# Substitutions in an antibody Fv against phiCh1-VP20

The target is the virus protein phiCh1-VP20, or possibly one domain of it: MTDRDITEYEEQEWPIEEGETQSEIEYEFLNGGSMKYLVQDPETETIMSFIAPQMGEEEKTQSERQFELNRDSIVAPELTMERWRDLRTADQIGLTNEVSEAIGLDRVLGNAVDSRDHLPDELLPE

The starting design, numbered sequentially along each chain, is: VH: QVQLVQSGAEVKKPGSSVKVSCKASGGFFSNDLISWVRQAPGQGLEWMGSIAPFFGIANYAQKFQGRVTITADESTSTAYMELSSLRSEDTAVYYCARDFLGILYHWGQGTLVTVSS VL: DIQMTQSPSSVSASVGDRVTITCRASQGIGDWLNWYQQKPGKAPKLLIYAAYPLFSGVPSRFSGSGSGTDFTLTISSLQPEDFATYYCQQFFSGTTFGQGTKVEIK

Backbone model:
């Protein structure tokens, strides 16, 4: 028998609600339409695969890397390959830009600089 | 406006190494890489590699694998490119650039490295 | 490995001329192509990303077109400040640059 009764620790209510770590983004497409996406941090492996290509396997294209990041980060509405293929490359890049800012890169890295303020708005259609 | 400021020109002997620095004014961005591109006199642009500064993860063009090392120091917001076993054909201007998803949208001023006997 | 071939290697043109530069990829790359301008003694500057959108501050006389393997940069009315070398760059898989096209003003 340990010196401490662990019951006190186990009886605590879990303080994290479903979806508490999710955030909302809104993206405006080249055609002027818009969509709100519910985003959450993906697993670390997804982030690492996005940043650095996998070694010893077929090299992923830029489209494949970006799709996987978005697919794994967007909770709703679901990003299917069909919807991804409907996007012009500039919209694919723009959506990836919004999603990557919303997922934990900044929080994980501890960077004090707000990445939204330094995101190159010039890369998006106006 | 974010600027990249590179270290000064260098003259090196064959067989030695060079380490070029690139300071990111305004700091690194978490969803950017820093890429390194070189340009031999009168020649085109050649991508050497990149780094994700906050992860410390670098990837290299196969041509340079084994000779190039790319690192970053978060505390000083400075990226480094070190090229070893220098040859005369390594004489070039070396650029760093902010790299968003393969788009090199802001470039440093360049660093001339001259390799001569 | 994706090779990018530009043509012509150089072009001489007068102010006001329409200039067309082409870039060919060794395989299909969708729209994953950027264009850069480099003036003598200066770093490259991004002009166009993803085949056609203009980067901020780029004059509207510049335009990009093409998809797949064949791409074109067009300067609709050449200005004296457009004397430069132009590079394409694929970013579909890895990063490779074309060899450059020098535009000379007569």

Every structure and effect on binding here is a computed guess, presumably a reasonable one, and none is a measurement.

1. Is the mutant with A to K at VL position 50 a predicted improvement over the starting design? No, it is a large step backward. The small alanine sits against target T89 and A90. The mutant cannot be placed reliably on the target, so its contacts are unknown, but a long, charged lysine probably has too little room here. Alanine stays.

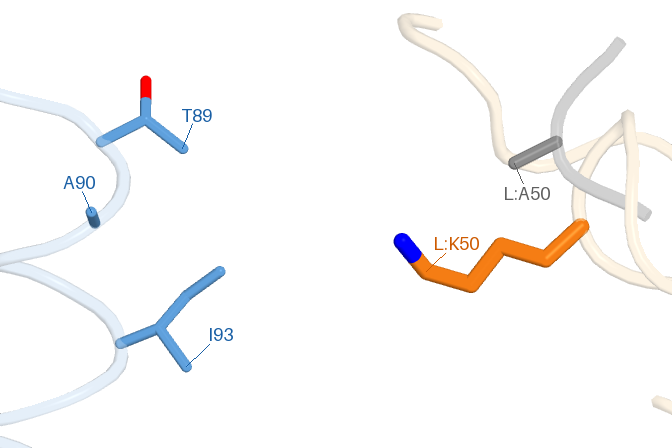
A to K at VL position 50 near target T89, A90 and I93, with the old side chain gray, the new one orange and target residues blue. Dashes in these pictures mark polar contacts in a single prediction; the discussion ignores those that don't recur across predictions.

2. Does W to Q at VL position 32 give a stronger or a weaker predicted binder than the running best? A weaker one. Tryptophan spans target Q62, S63, Q66, T89 and I93, whereas glutamine reaches only T89. Contacts also shuffle elsewhere, but the likeliest cause is the loss of the broad ring's packing surface. Tryptophan is kept.

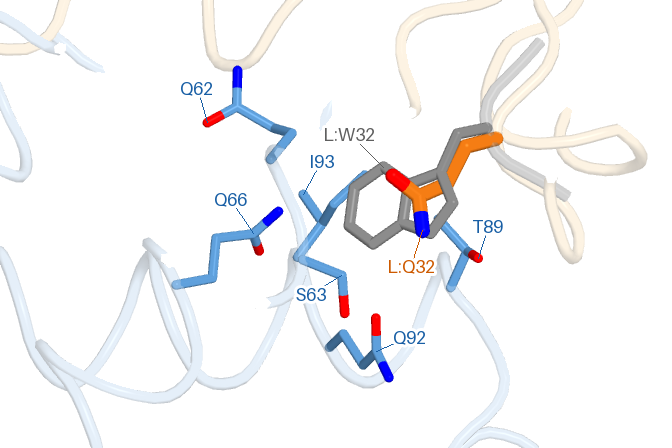
W to Q at VL position 32, with target Q62, S63, Q66, T89 and I93.

3. Would L to F at VH position 33 be expected to compromise the binder's hold? No, the hold is predicted to tighten. Leucine makes no lasting contact, while phenylalanine reaches target I51, suggesting that the larger ring closes a hydrophobic gap. Elsewhere, VL F91 gains target Q62 and VH L101 loses target I93. This mutant becomes the running best.

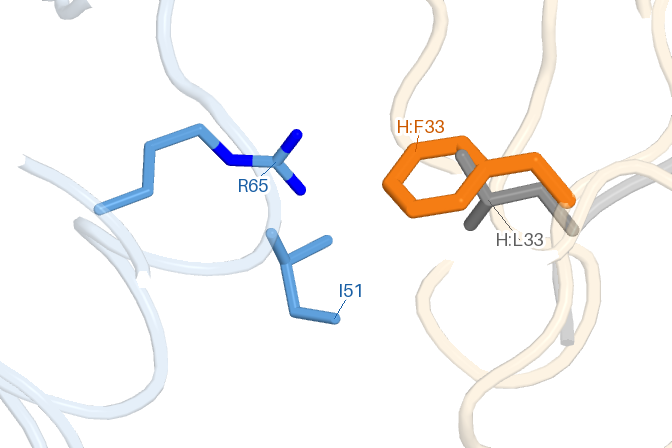
L to F at VH position 33, with target I51 and R65.

4. Would the mutant with S to R at VL position 93 bind better or worse than the running best? Neither; predicted binding is about the same. Serine grazes target E59 and T61, whereas arginine lies against E59 and hydrogen-bonds to its backbone. Losses may offset that gain, as VH N59 and Y60 let go of target Q54. Serine stays.

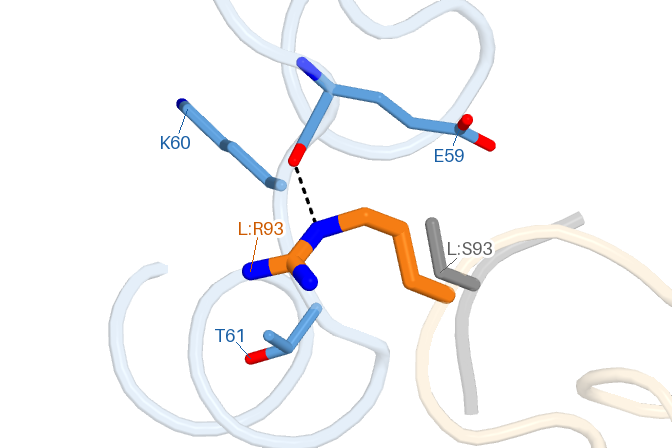
S to R at VL position 93, with target E59, K60 and T61.

5. Is N to K at VH position 31 expected to enhance or reduce affinity? It is expected to do neither. Asparagine hydrogen-bonds to target S100; lysine instead bonds to target N97 and touches H118. This looks like an even trade of polar contacts, and the running best is unchanged.

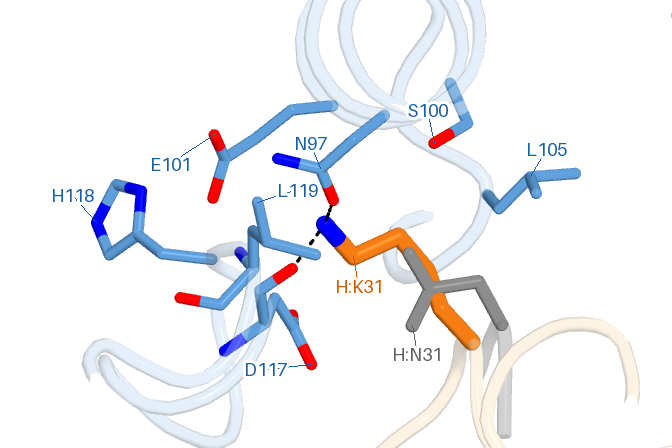
N to K at VH position 31, with target N97, S100, E101 and H118.

6. Are G to Y at position 26, I to Y at 57, L to F at 101 and Y to F at 105, all in VH, together harmful or helpful to the complex? They are predicted to be roughly neutral. Position 26 stays out of steady contact. VH Y57 keeps target A52 but loses M48 and I51, and VH F105 keeps target P120 but loses L119 and L123. VH F101, like leucine, meets target F50 and T96 and hydrogen-bonds through its backbone to target Q62. Individual effects cannot be separated, and none of these substitutions is adopted here.

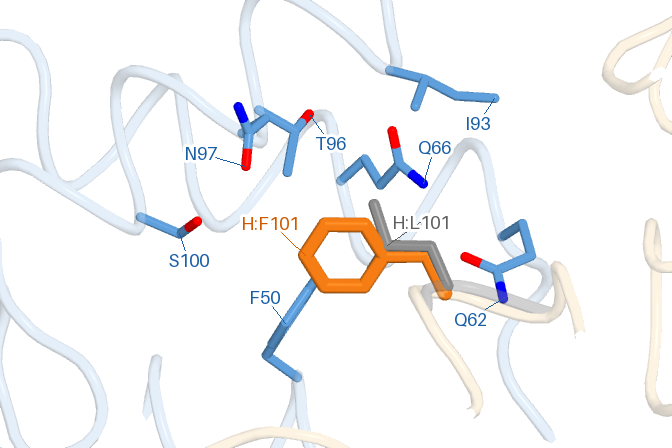
L to F at VH position 101, with target F50, Q62 and T96.

7. Is the mutant with D to E at VL position 31 a predicted improvement over the running best? Yes, it is. Aspartate pairs with target R88 in the starting design, but in the running best it touches only target T89. Glutamate keeps that contact, forms a salt bridge with R88 and hydrogen-bonds to the T89 backbone. Its extra methylene plausibly brings the carboxylate within reach of both partners. The substitution is carried forward.

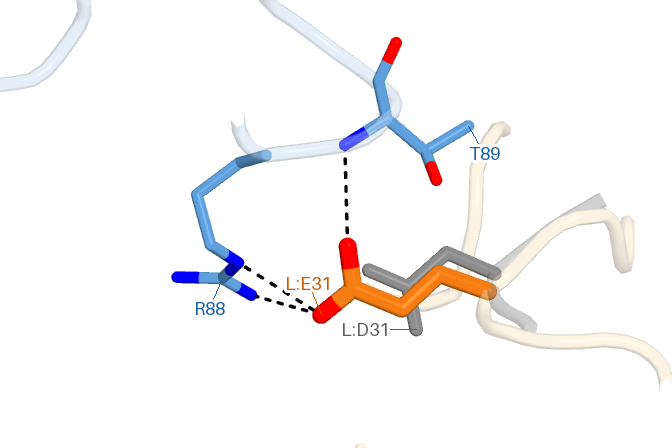
D to E at VL position 31, with target R88 and T89.

8. With F to N at VH position 28, F to Q at VH 29, N to G at VH 59 and E to Y at VL 31, is the predicted binder stronger or weaker? Much weaker. In the running best, VH F28 has no steady partner, VH F29 meets target D117, and VH N59 meets target P53 and Q54. The mutant yields no trustworthy arrangement of the complex. Tyrosine cannot replace the salt bridge from VL E31 to target R88, which may contribute, but no single substitution can be blamed. All are discarded.

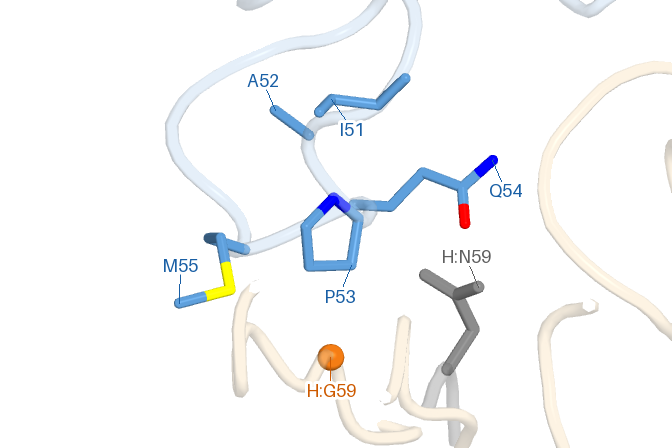
N to G at VH position 59, with target I51, P53 and Q54.

9. Would Y to S at VL position 52 likely loosen the hold on the target? No, the modelled hold stays about the same. Tyrosine rests against target R88, which serine only brushes. VH Y105 gains target L119, while hydrogen bonds to target E122 disappear. The ring seems dispensable, but with no improvement, tyrosine remains.

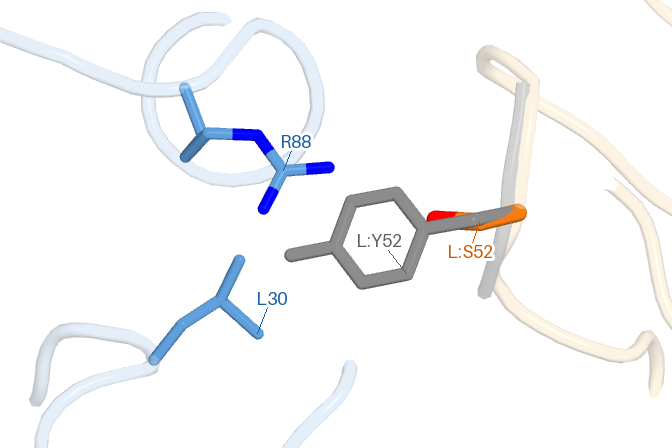
Y to S at VL position 52, with target L30 and R88.

10. Would a mutant with N to K at position 31, A to F at 52, I to Y at 57 and F to N at 100, all in VH, bind better or worse? Better, by prediction. VH K31 trades a hydrogen bond to target S100 for a salt bridge with E101, and lies along N97, S100 and P120. Where alanine only skims target I51, VH F52 contacts hydrophobic I51, L105 and L109 of the target. VH Y57 keeps target A52 and exchanges I51 for M55. VH N100 gives up target L119, keeps L123 and now hydrogen-bonds to N97.

Fuller hydrophobic packing and better-matched polar partners could both contribute. The credit belongs to the group, especially as the lysine alone is neutral in mutant 5. All four substitutions enter the running best.

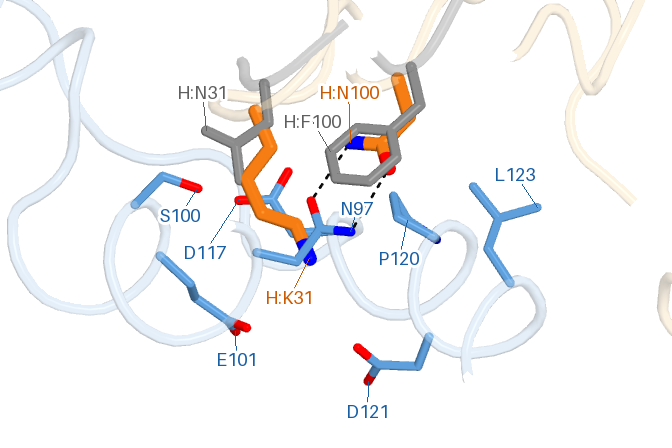
N to K at VH position 31 and F to N at VH position 100, with target N97, S100, E101, P120 and L123.

11. Is D to L at VH position 32 expected to raise or lower affinity? It is expected to lower it. Aspartate scarcely reaches target P120, and leucine scarcely reaches target G110. However, the binder shifts: VH K31 loses its packing against target N97 and E101, and VH N100 loses its hydrogen bond to N97. Aspartate may therefore help indirectly by positioning its neighbors, and it is retained.

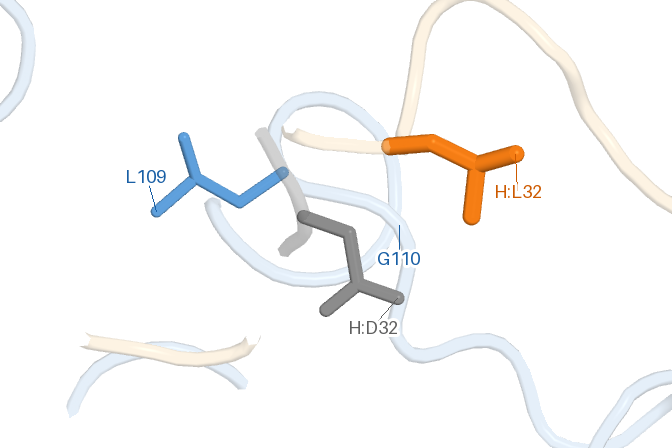
D to L at VH position 32 near target L109 and G110, with the old binder laid onto the new pose.

12. Is F to L at VL position 92 harmful or helpful? Neither, according to the prediction. Both residues touch target T61 and form a backbone-to-backbone hydrogen bond with target Q62. That bond needs no aromatic ring, which probably explains the tolerance. Phenylalanine stays.

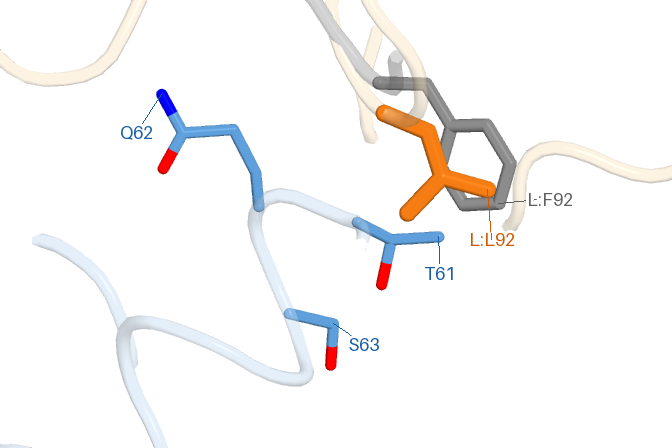
F to L at VL position 92, with target T61, Q62 and S63.

13. Does G to E at VH position 26 improve predicted binding? No, it is on par with the running best. Neither residue contacts the target steadily, nor does the tyrosine in mutant 6, so this position appears to lie outside the working interface. Glycine is kept.

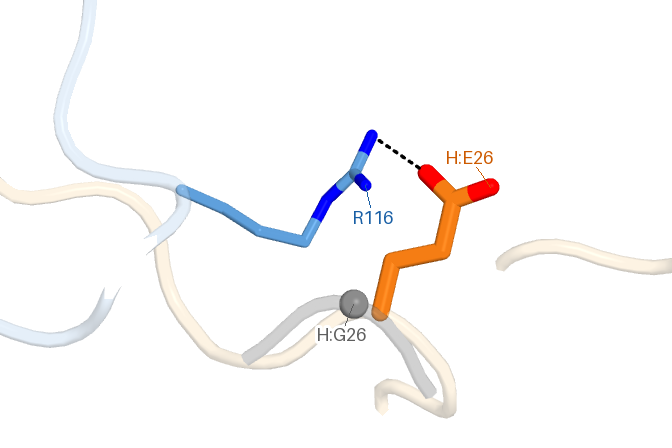
G to E at VH position 26, with target R116.

14. Does F to Y at VH position 54 make a stronger binder or a weaker one? Neither; it is predicted to bind equivalently. Phenylalanine touches target D106 and N111, and its backbone hydrogen-bonds to N111. Tyrosine keeps only D106, and the binder moves. VH F55 gains target L123, L124 and P125, perhaps balancing contacts lost by VH K31, VH N100 and VL Y49. The running best stands.

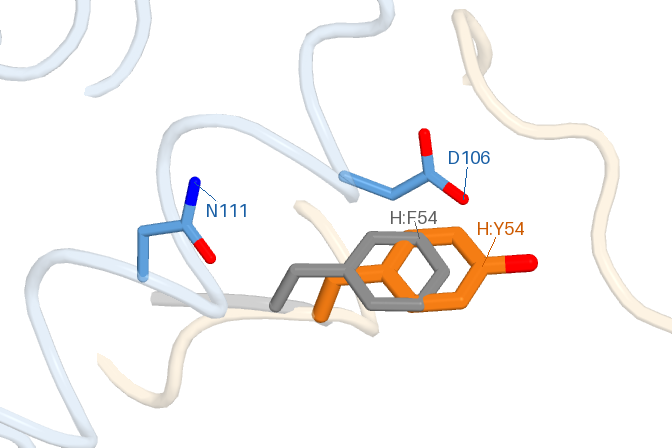
F to Y at VH position 54, with target D106 and N111.

15. Would F to V at VH position 54 likely compromise the hold? No, the computed hold is about unchanged. The smaller valine loses target D106 and N111 without finding another steady partner, and VH K31 loses packing against target N97 and E101. The contacts do not explain why this costs so little. Valine is not adopted.

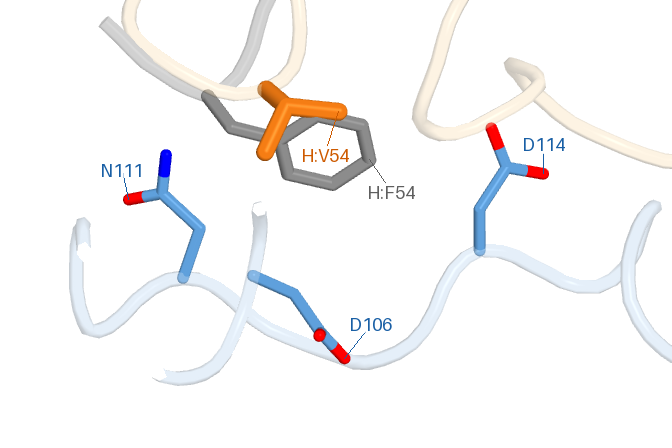
F to V at VH position 54, with target D106, N111 and D114.

The overall best is mutant 10, predicted to bind far better than the starting design. Its new residues are VH K31, F33, F52, Y57 and N100, and VL E31.

Its sequence is: VH: QVQLVQSGAEVKKPGSSVKVSCKASGGFFSKDFISWVRQAPGQGLEWMGSIFPFFGYANYAQKFQGRVTITADESTSTAYMELSSLRSEDTAVYYCARDNLGILYHWGQGTLVTVSS VL: DIQMTQSPSSVSASVGDRVTITCRASQGIGEWLNWYQQKPGKAPKLLIYAAYPLFSGVPSRFSGSGSGTDFTLTISSLQPEDFATYYCQQFFSGTTFGQGTKVEIK

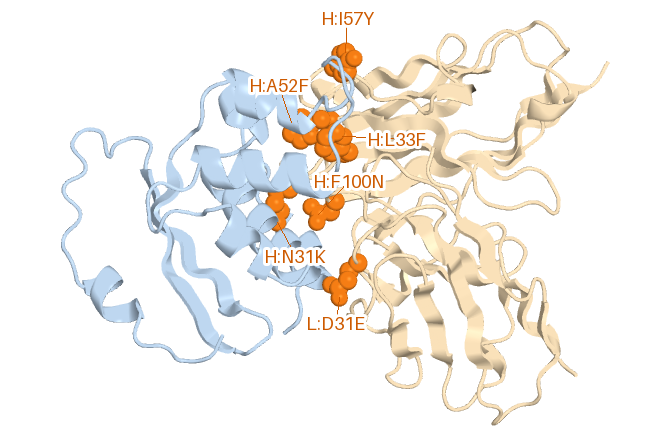
The whole final complex, with the target pale blue, the binder pale orange and the side chains that differ from the start as orange spheres.

The predictions favor large hydrophobic side chains over target M48, I51, L105 and L109, a surface covered by VH F33, F52 and F55, with VH Y57 alongside. Of these, only F33 shows a benefit in isolation. Nonpolar VH L101 and I103 cover target F50, I93 and T96, while aromatic VH Y105, VL Y49 and VL F55 gather around target L123. Near target T89, the predictions favor a broad ring at VL 32 and a small side chain at VL 50.

They also favor polar groups that reach a matching partner, most clearly glutamate at VL 31 for target R88. Lysine at VH 31 for target E101 and asparagine at VH 100 for target N97 have support only as part of a combination. The substitutions tried at VH 26 and 54 and at VL 52, 92 and 93 offer little. The predictions argue against lysine at VL 50, glutamine at VL 32, leucine at VH 32, and the combined replacement of VH F28, F29 and N59 and VL E31 seen in mutant 8.